# Substitutions in a minibinder against an AbiEii toxin

The target is the nucleotidyl transferase AbiEii toxin (Type IV TA system) from Zetaproteobacteria.

Target sequence: MQLSEAASRLLALLDPEGVLIGGICGAVYGVERFTPGVDIAAELDPDVIVQRLHDAGIASDVRRSSEPGDLSWVVHGAYEGIDFQVLPASETGISPARFEMKAGLRIAIISDFITSKCIAAGQQDMHDVAALSLMHPELEQFSRDCAAKHGCLEKLESWLDDQRLKQRYNR

Starting binder: SRKALRNFEALRAREAGGPVTRAEANAFFDSLHRDGVFTRAFVDTLKRAPVDQALSHLGIVLKALAEQ

Co-folded model of the target and the binder:
């Protein structure tokens, strides 16, 4: 099963309430990171998601959390050997109504992708935001403002100043 | 980057004669660096990944880049 076929099928089952996010979304915008799985942000109840997947013969499970800082739920599974996750769009700053079509796939717009990374605020997340800012200098101020809003500006600045990252994504 | 996409599609078409070998895949990845599509660091990552997964990932990325 090709990754694009899995992504397209999963998006179709969640349409119009889902958009592609995560590593594929970053890669489409130029982040040079390999990812073998599919991540989708959805504006749907997780039980509805599981039911749609089940009706299509796709096994999935819901993981729920009430811990502060955690997503309320994640739906996860594998579709013909390809791992996938579906995340609550409202908790990630993603709206499925804001999308671009790239390579035949419905993907989150770049500003929503950046916002979601700033909310998550991990080291890999800020690495991705820094890479995008270096490749798209018109977005650097938005990225800094977003990182400041979510308390991760110092982490982002560390990556923006990294000489290896600058060489990798220089304009 | 229509060139990179065309070369990728030619490699996929060759699969009619058997799976893409590691050597064929690595030569293609090297061409992406040589042609300025990706950095050496990323090409090295692709060389460490299973061939089928690396090619599946590149199918999305190269199509998206060609659309720009």
């Amino acid at each position: 099963m090709q990754l694009s076929e899995a992504a397209s099928r999963l998006l179709a089952l969640l349409d119009p309430e889902g958009v592609l996010i995560g590593g594929i979304c970053g890669a489409v915008y130029g982040v040079e990171r390999f990812t073998p799985g599919v991540d989708i942000a959805a504006e749907l109840d997780p039980d509805v998601i599981v039911q749609r997947l089940h009706d299509a013969g796709i096994a999935s499970d819901v993981r729920r959390s009430s811990e502060p800082g955690d997503l309320s739920w994640v739906v996860h599974g594998a579709y013909e050997g390809i791992d996938f996750q579906v995340l609550p769009a409202s908790e990630t700053g993603i709206s499925p109504a804001r999308f671009e079509m790239k390579a035949g796939l419905r993907i989150a717009i770049i500003s929503d992708f950046i916002t979601s990374k700033c909310i998550a605020a991990g080291q890999q997340d800020m690495h991705d935001v820094a890479a995008l800012s270096l490749m798209h200098p018109e977005l650097e101020q938005f990225s800094r403002d977003c990182a400041a809003k979510h308390g991760c500006l110092e982490k982002l600045e560390s990556w923006l100043d990294d000489q290896r990252l600058k060489q990798r994504y220089n304009r | 980057s229509r060139k990179a996409l065309r070369n990728f599609e030619a490699l996929r078409a060759r699969e009619a004669g058997g799976p893409v070998t590691r050597a064929e895949a690595n030569a293609f990845f090297d061409s992406l660096h040589r042609d300025g599509v990706f950095t050496r660091a990323f090409v090295d990552t692709l060389k460490r990944a299973p061939v089928d997964q690396a090619l599946s990932h590149l199918g999305i990325v190269l199509k998206a880049l060609a659309e720009q």

All structures and effects on binding described here are computed, not measured.

## 1. p.Ala54Val

With p.Ala54Val in binder helix 4, predicted binding is stronger than for the starting design. Alanine only grazes the target's Phe34, whereas valine packs against it, probably covering more of the ring. Elsewhere, binder Ser56 gains a hydrogen bond to target Gln2, and binder Thr39 loses contact with target Arg168. This mutant becomes the baseline.

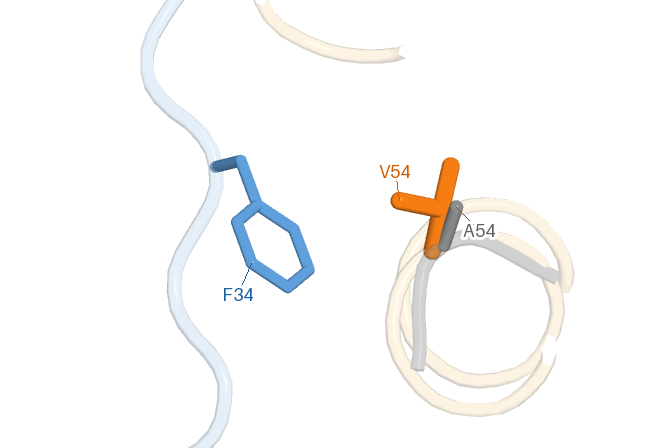
The p.Ala54Val substitution beside target Phe34, with the old side chain in gray, the new in orange and target residues in blue. These views use one predicted model apiece and draw its polar contacts as dashes; a bond that most other predictions lack is treated as absent in the text.

## 2. p.Leu46Ile and p.Val54Ser

Combining p.Leu46Ile and p.Val54Ser is computed to be highly unfavorable. In helix 3, Ile46 packs on target Phe34, which leucine scarcely reached, but the small, polar Ser54 gives up valine's packing on that ring. Losing this hydrophobic contact plausibly contributes, though the two effects are not separated. The baseline is kept.

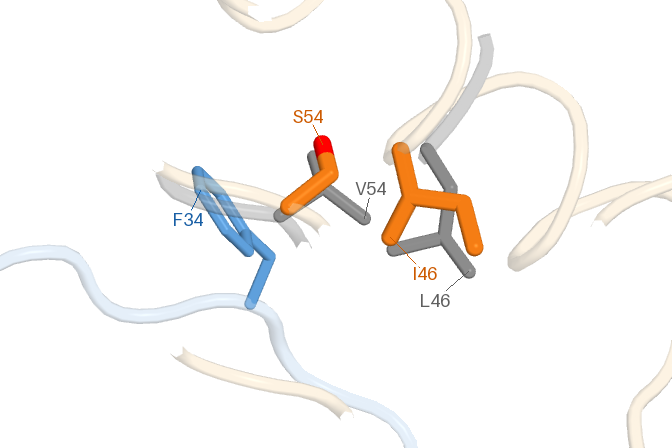
The p.Leu46Ile and p.Val54Ser substitutions near target Phe34.

## 3. p.Phe38Met and p.Leu46Arg

Predicted binding is much weaker with p.Phe38Met and p.Leu46Arg, and neither is retained. In the baseline, the binder's loop residue Phe38 rests on target Glu32, and Leu46 lies at the edge of target Phe34. The mutant cannot be placed reliably, so its contacts are unknown. A charge at position 46 may suit these aromatic surroundings poorly.

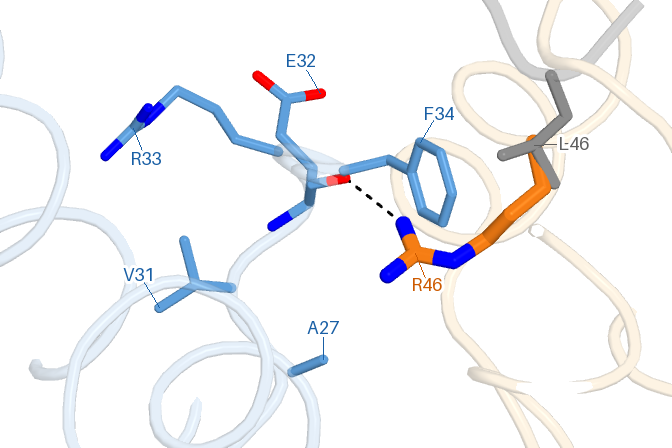
The p.Leu46Arg substitution with target Ala27 and Val31 to Phe34.

## 4. p.Ala49Gly and p.Gln53Glu

The mutant carrying p.Ala49Gly and p.Gln53Glu has weaker predicted binding and is set aside. Glycine removes the methyl group with which binder loop position 49 touches target Phe34, and it may loosen the loop. Glu53, in helix 4, packs on Phe34 as glutamine did but adds a charge. Either substitution could be responsible.

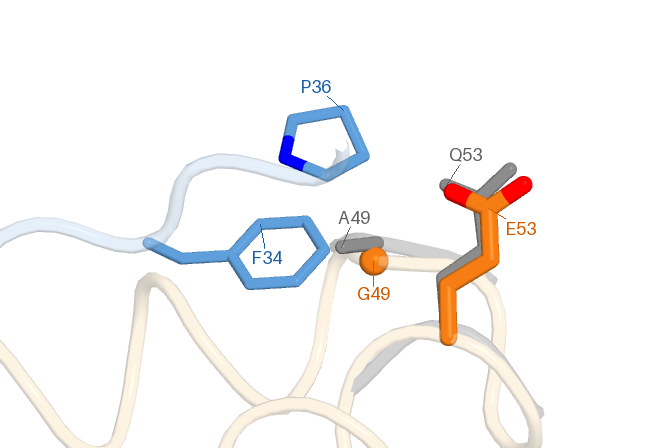
The p.Gln53Glu and p.Ala49Gly substitutions with target Phe34 and Pro36.

## 5. p.Phe42Arg and p.Ala64Tyr

Together, p.Phe42Arg and p.Ala64Tyr make predicted binding far weaker. Baseline Phe42, in helix 3, lies against target Glu32, Arg33 and Phe34, while Ala64, in helix 4, meets target Val28. The mutant has no dependable pose. Arginine may be repelled by target Arg33, and tyrosine may be too large for alanine's place. Both are discarded.

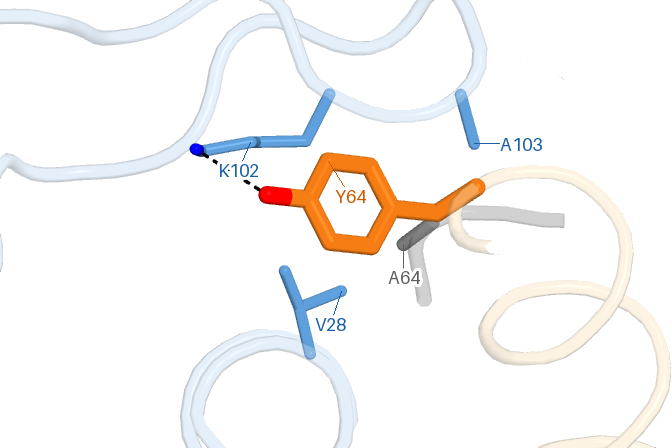
The p.Ala64Tyr substitution with target Val28, Lys102 and Ala103.

## 6. p.Ser56Ala and p.Lys63Trp

The helix 4 pair p.Ser56Ala and p.Lys63Trp is computed to be strongly unfavorable. Ser56 hydrogen-bonds to target Gln2 and the backbone of Leu3, which alanine cannot do without a hydroxyl. Trp63 packs on target Ala103, as lysine did. The lost hydrogen bonds are the clearest change, but tryptophan's bulk may also matter. The baseline stands.

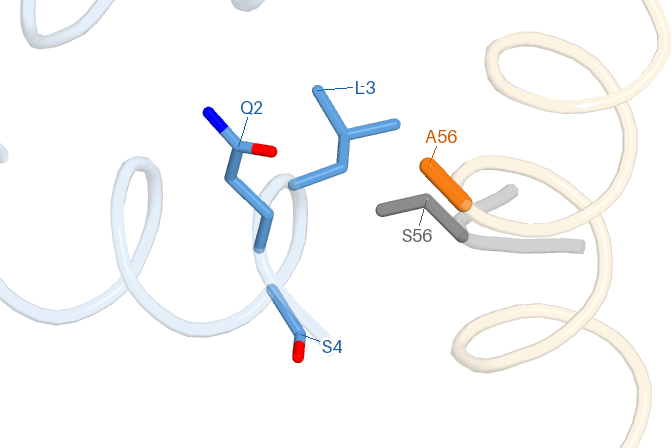
The p.Ser56Ala substitution beside target Gln2, Leu3 and Ser4.

## 7. p.Ile60Thr

On its own, p.Ile60Thr in helix 4 makes predicted binding much weaker. Isoleucine fills a largely hydrophobic patch formed by target Leu3, Ser4, Ile24 and Leu105. The smaller, more polar threonine reaches only Ser4, and binder Ser56 loses its bond to target Gln2. The patch appears to need a substantial nonpolar side chain, and Ile60 stays.

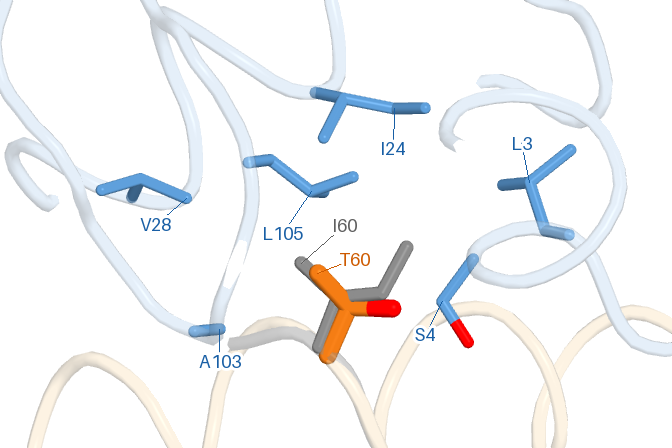
The p.Ile60Thr substitution among target Leu3, Ser4, Ile24, Val28, Ala103 and Leu105.

## 8. p.His57Lys

Introducing p.His57Lys into helix 4 is computed to be very unfavorable. In the baseline, histidine packs on target Phe34 and hydrogen-bonds to the backbone of Thr35. No trustworthy pose emerges with lysine, whose flexible, charged chain is probably a poor replacement for a flat ring here. It is not adopted.

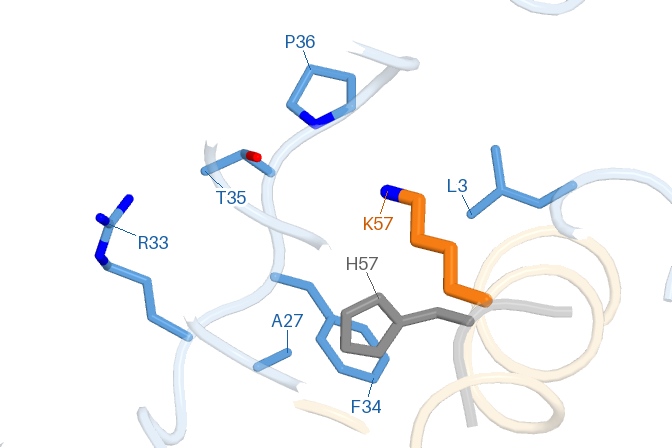
The p.His57Lys substitution with target Leu3, Ala27 and Arg33 to Pro36.

## 9. p.Val54Ala and p.Gln68Asp

Predicted binding is weaker with p.Val54Ala and p.Gln68Asp. At the binder's C-terminus, Asp68 forms a salt bridge with target Lys102, which glutamine hardly touched. Returning to Ala54, however, undoes the packing on target Phe34, and binder Ser56 loses its bond to target Gln2. The salt bridge, likely exposed to water, does not appear to compensate. The baseline is unchanged.

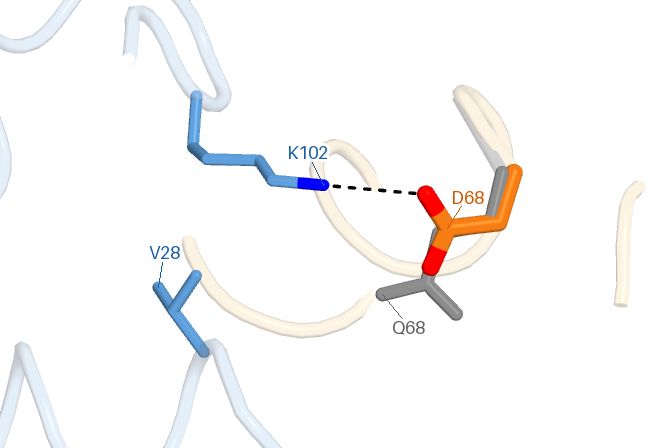
The p.Gln68Asp substitution near target Val28 and Lys102.

## 10. p.Lys63Arg

The conservative substitution p.Lys63Arg leaves predicted binding essentially unchanged. Lysine packs on target Ala103, while arginine keeps the positive charge but only brushes that residue. Close packing here therefore seems to contribute little. The baseline keeps Lys63.

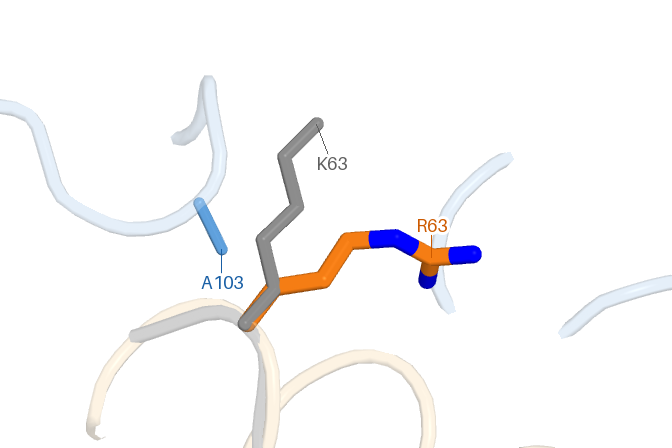
The p.Lys63Arg substitution beside target Ala103.

## 11. p.Gln53Arg

For p.Gln53Arg, the computed effect is unfavorable. Arginine preserves the packing on target Phe34 and adds a hydrogen bond to the backbone of target Gly81. However, binder Ser56 loses its bond to target Gln2, and binder His57 loses its bond to target Thr35. The longer side chain may shift helix 4 at its neighbors' expense. Gln53 remains.

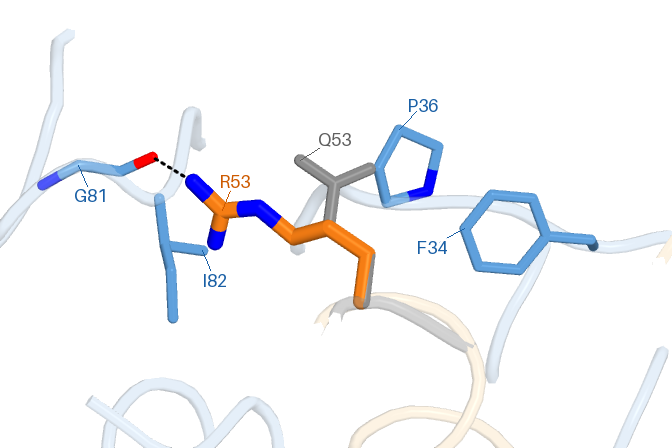
The p.Gln53Arg substitution with target Phe34, Pro36, Gly81 and Ile82.

## 12. p.Phe29Tyr and p.His57Phe

With p.Phe29Tyr and p.His57Phe, predicted binding is stronger. Phe57 gives up histidine's hydrogen bond but packs on target Leu3, Ala27 and Thr35 as well as Phe34, suggesting that a nonpolar ring fits this site better. Position 29, in binder helix 2, has no lasting target contact before or after, although an indirect contribution cannot be excluded. Both substitutions enter the baseline.

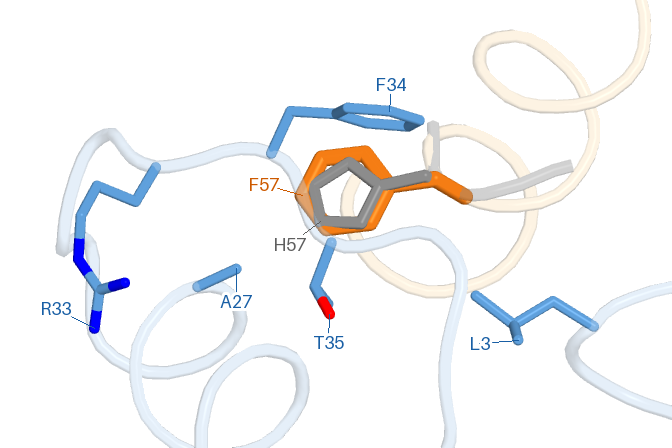
The p.His57Phe substitution with target Leu3, Ala27, Arg33, Phe34 and Thr35.

## 13. p.Phe38Met and p.Phe57Ser

Pairing p.Phe38Met with p.Phe57Ser gives far weaker predicted binding. Position 38 is only marginally in contact with target Glu32 as either residue. Ser57 keeps the contact with target Leu3 but loses Ala27, Phe34 and Thr35, so removal of the ring is the likelier cause. New backbone hydrogen bonds from binder Ser56 to target Met1 and Leu3 do not offset the loss, and the mutant is dropped.

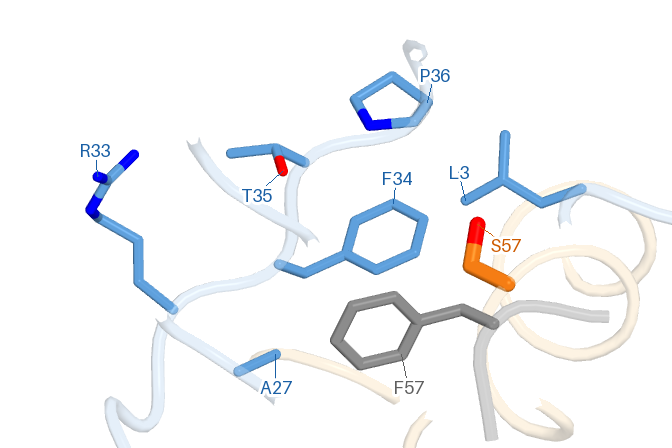
The p.Phe57Ser substitution with target Leu3, Ala27 and Arg33 to Pro36.

## 14. p.Ser56Gln and p.Ile60Tyr

The combination of p.Ser56Gln and p.Ile60Tyr is computed to be unfavorable. Gln56 hydrogen-bonds to the backbone of target Met1 instead of Leu3. Tyr60 leaves target Leu3, extends to Leu20, Val28, Lys102 and Ala103, and hydrogen-bonds to the Lys102 backbone. Meanwhile, binder Gln53 loses target Phe34 and binder Phe57 loses target Leu3. The larger residues may displace the helix, and the baseline is retained.

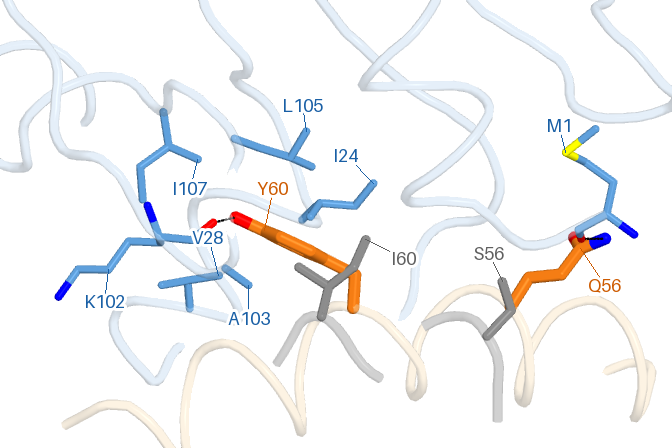
The p.Ile60Tyr and p.Ser56Gln substitutions with target Met1, Ile24, Val28, Lys102, Ala103, Leu105 and Ile107.

## 15. p.Leu5Tyr and p.Ala49Glu

The mutant with p.Leu5Tyr and p.Ala49Glu shows stronger predicted binding and becomes the baseline. Position 5, in binder helix 1, makes no persistent target contact in either form, and Glu49 packs on target Phe34 as alanine did. The contacts do not explain the gain, and neither substitution can be credited alone.

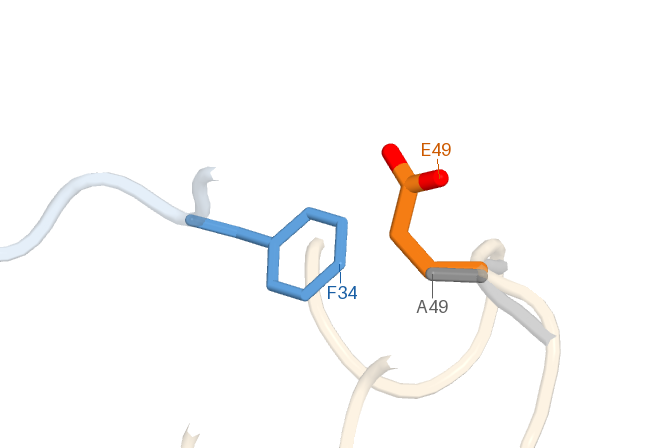
The p.Ala49Glu substitution beside target Phe34.

## 16. p.Thr39Arg and p.Phe57Tyr

Predicted binding becomes much weaker with p.Thr39Arg and p.Phe57Tyr, and neither is carried forward. The binder's loop residue Thr39 normally holds target Glu32 through backbone and side-chain hydrogen bonds, while Phe57 sits between target Leu3, Ala27, Phe34 and Thr35. The mutant's placement is uncertain. Arginine might disturb the loop, or tyrosine might bury a hydroxyl without a partner.

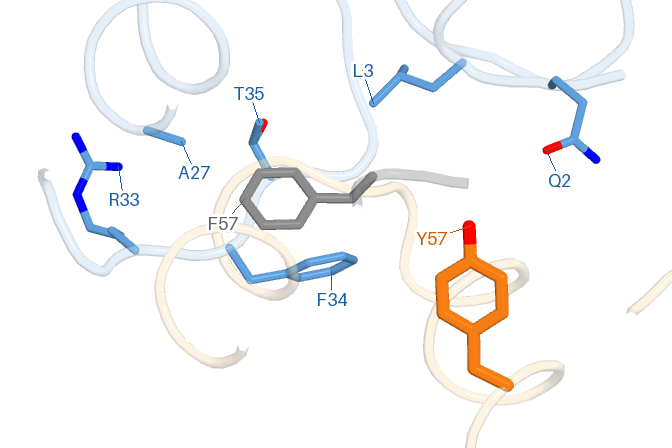
The p.Phe57Tyr substitution, overlaid on the baseline's pose, with target Gln2, Leu3, Ala27, Arg33, Phe34 and Thr35.

## 17. p.Thr39Ala

The computed effect of p.Thr39Ala is neutral. Alanine loses threonine's side-chain hydrogen bond and packing with target Glu32 but keeps the backbone hydrogen bond, and binder Phe38 now packs on Glu32. The threonine side chain thus appears dispensable, though the baseline keeps it.

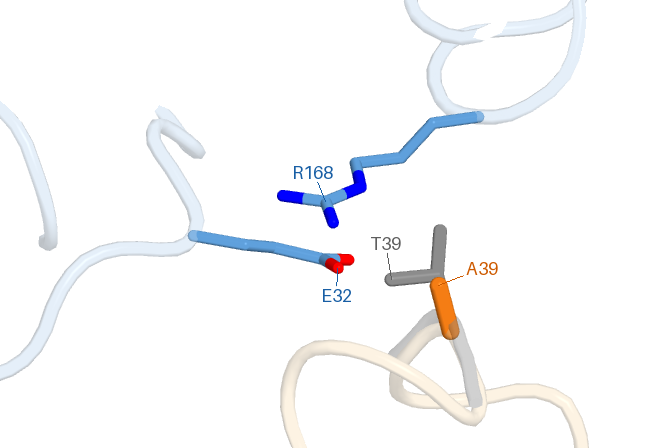
The p.Thr39Ala substitution with target Glu32 and Arg168.

## Final design and preferred interface

The best design is mutant 15, which carries p.Leu5Tyr, p.Phe29Tyr, p.Ala49Glu, p.Val54's founding substitution p.Ala54Val, and p.His57Phe. Its interface is modelled with confidence, and its predicted binding is much stronger than that of the starting design.

Final binder: SRKAYRNFEALRAREAGGPVTRAEANAFYDSLHRDGVFTRAFVDTLKREPVDQVLSFLGIVLKALAEQ

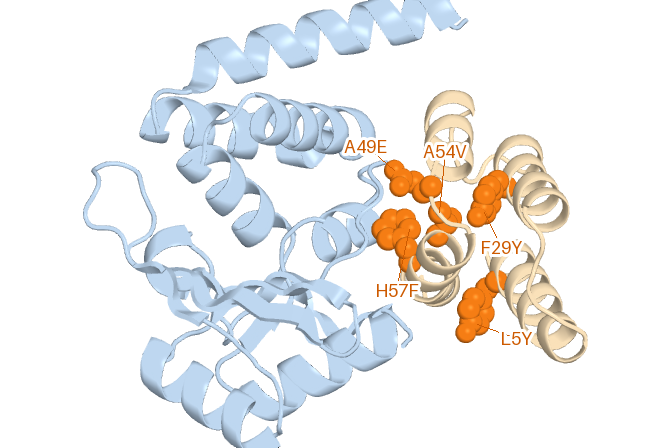
The final complex, with the target in pale blue, the binder in pale orange and side chains that differ from the start as orange spheres.

The predictions favor close, mostly nonpolar packing around target Phe34, supplied by binder Phe42, Leu46, Glu49, Gln53, Val54 and Phe57. Valine is preferred to alanine at position 54, and neutral glutamine to arginine at 53. Position 57 appears to suit a nonpolar aromatic ring that spans from target Phe34 to Leu3 and Ala27. Further along helix 4, Ile60 fills the patch at target Leu3, Ile24 and Leu105, while Val61 and Ala64 meet target Ala27 and Val28.

Hydrogen bonds border this core, joining binder Arg12 to target Gln2, Ser56 to the target's Leu3 backbone, the position 39 backbone to target Glu32, and Glu67 to the target's Ala103 backbone. Alanine is tolerated at binder position 39, as is arginine at 63.

The predictions most clearly disfavor lysine at binder position 57 and a smaller, polar residue at 60. Evidence from paired substitutions also cautions against serine at 54 or 57, tyrosine at 57, arginine at 42 or 46, replacement of Ser56, and extra bulk at 60 or 64. New polar contacts at the edge are not expected to make up for weakened contacts in the core.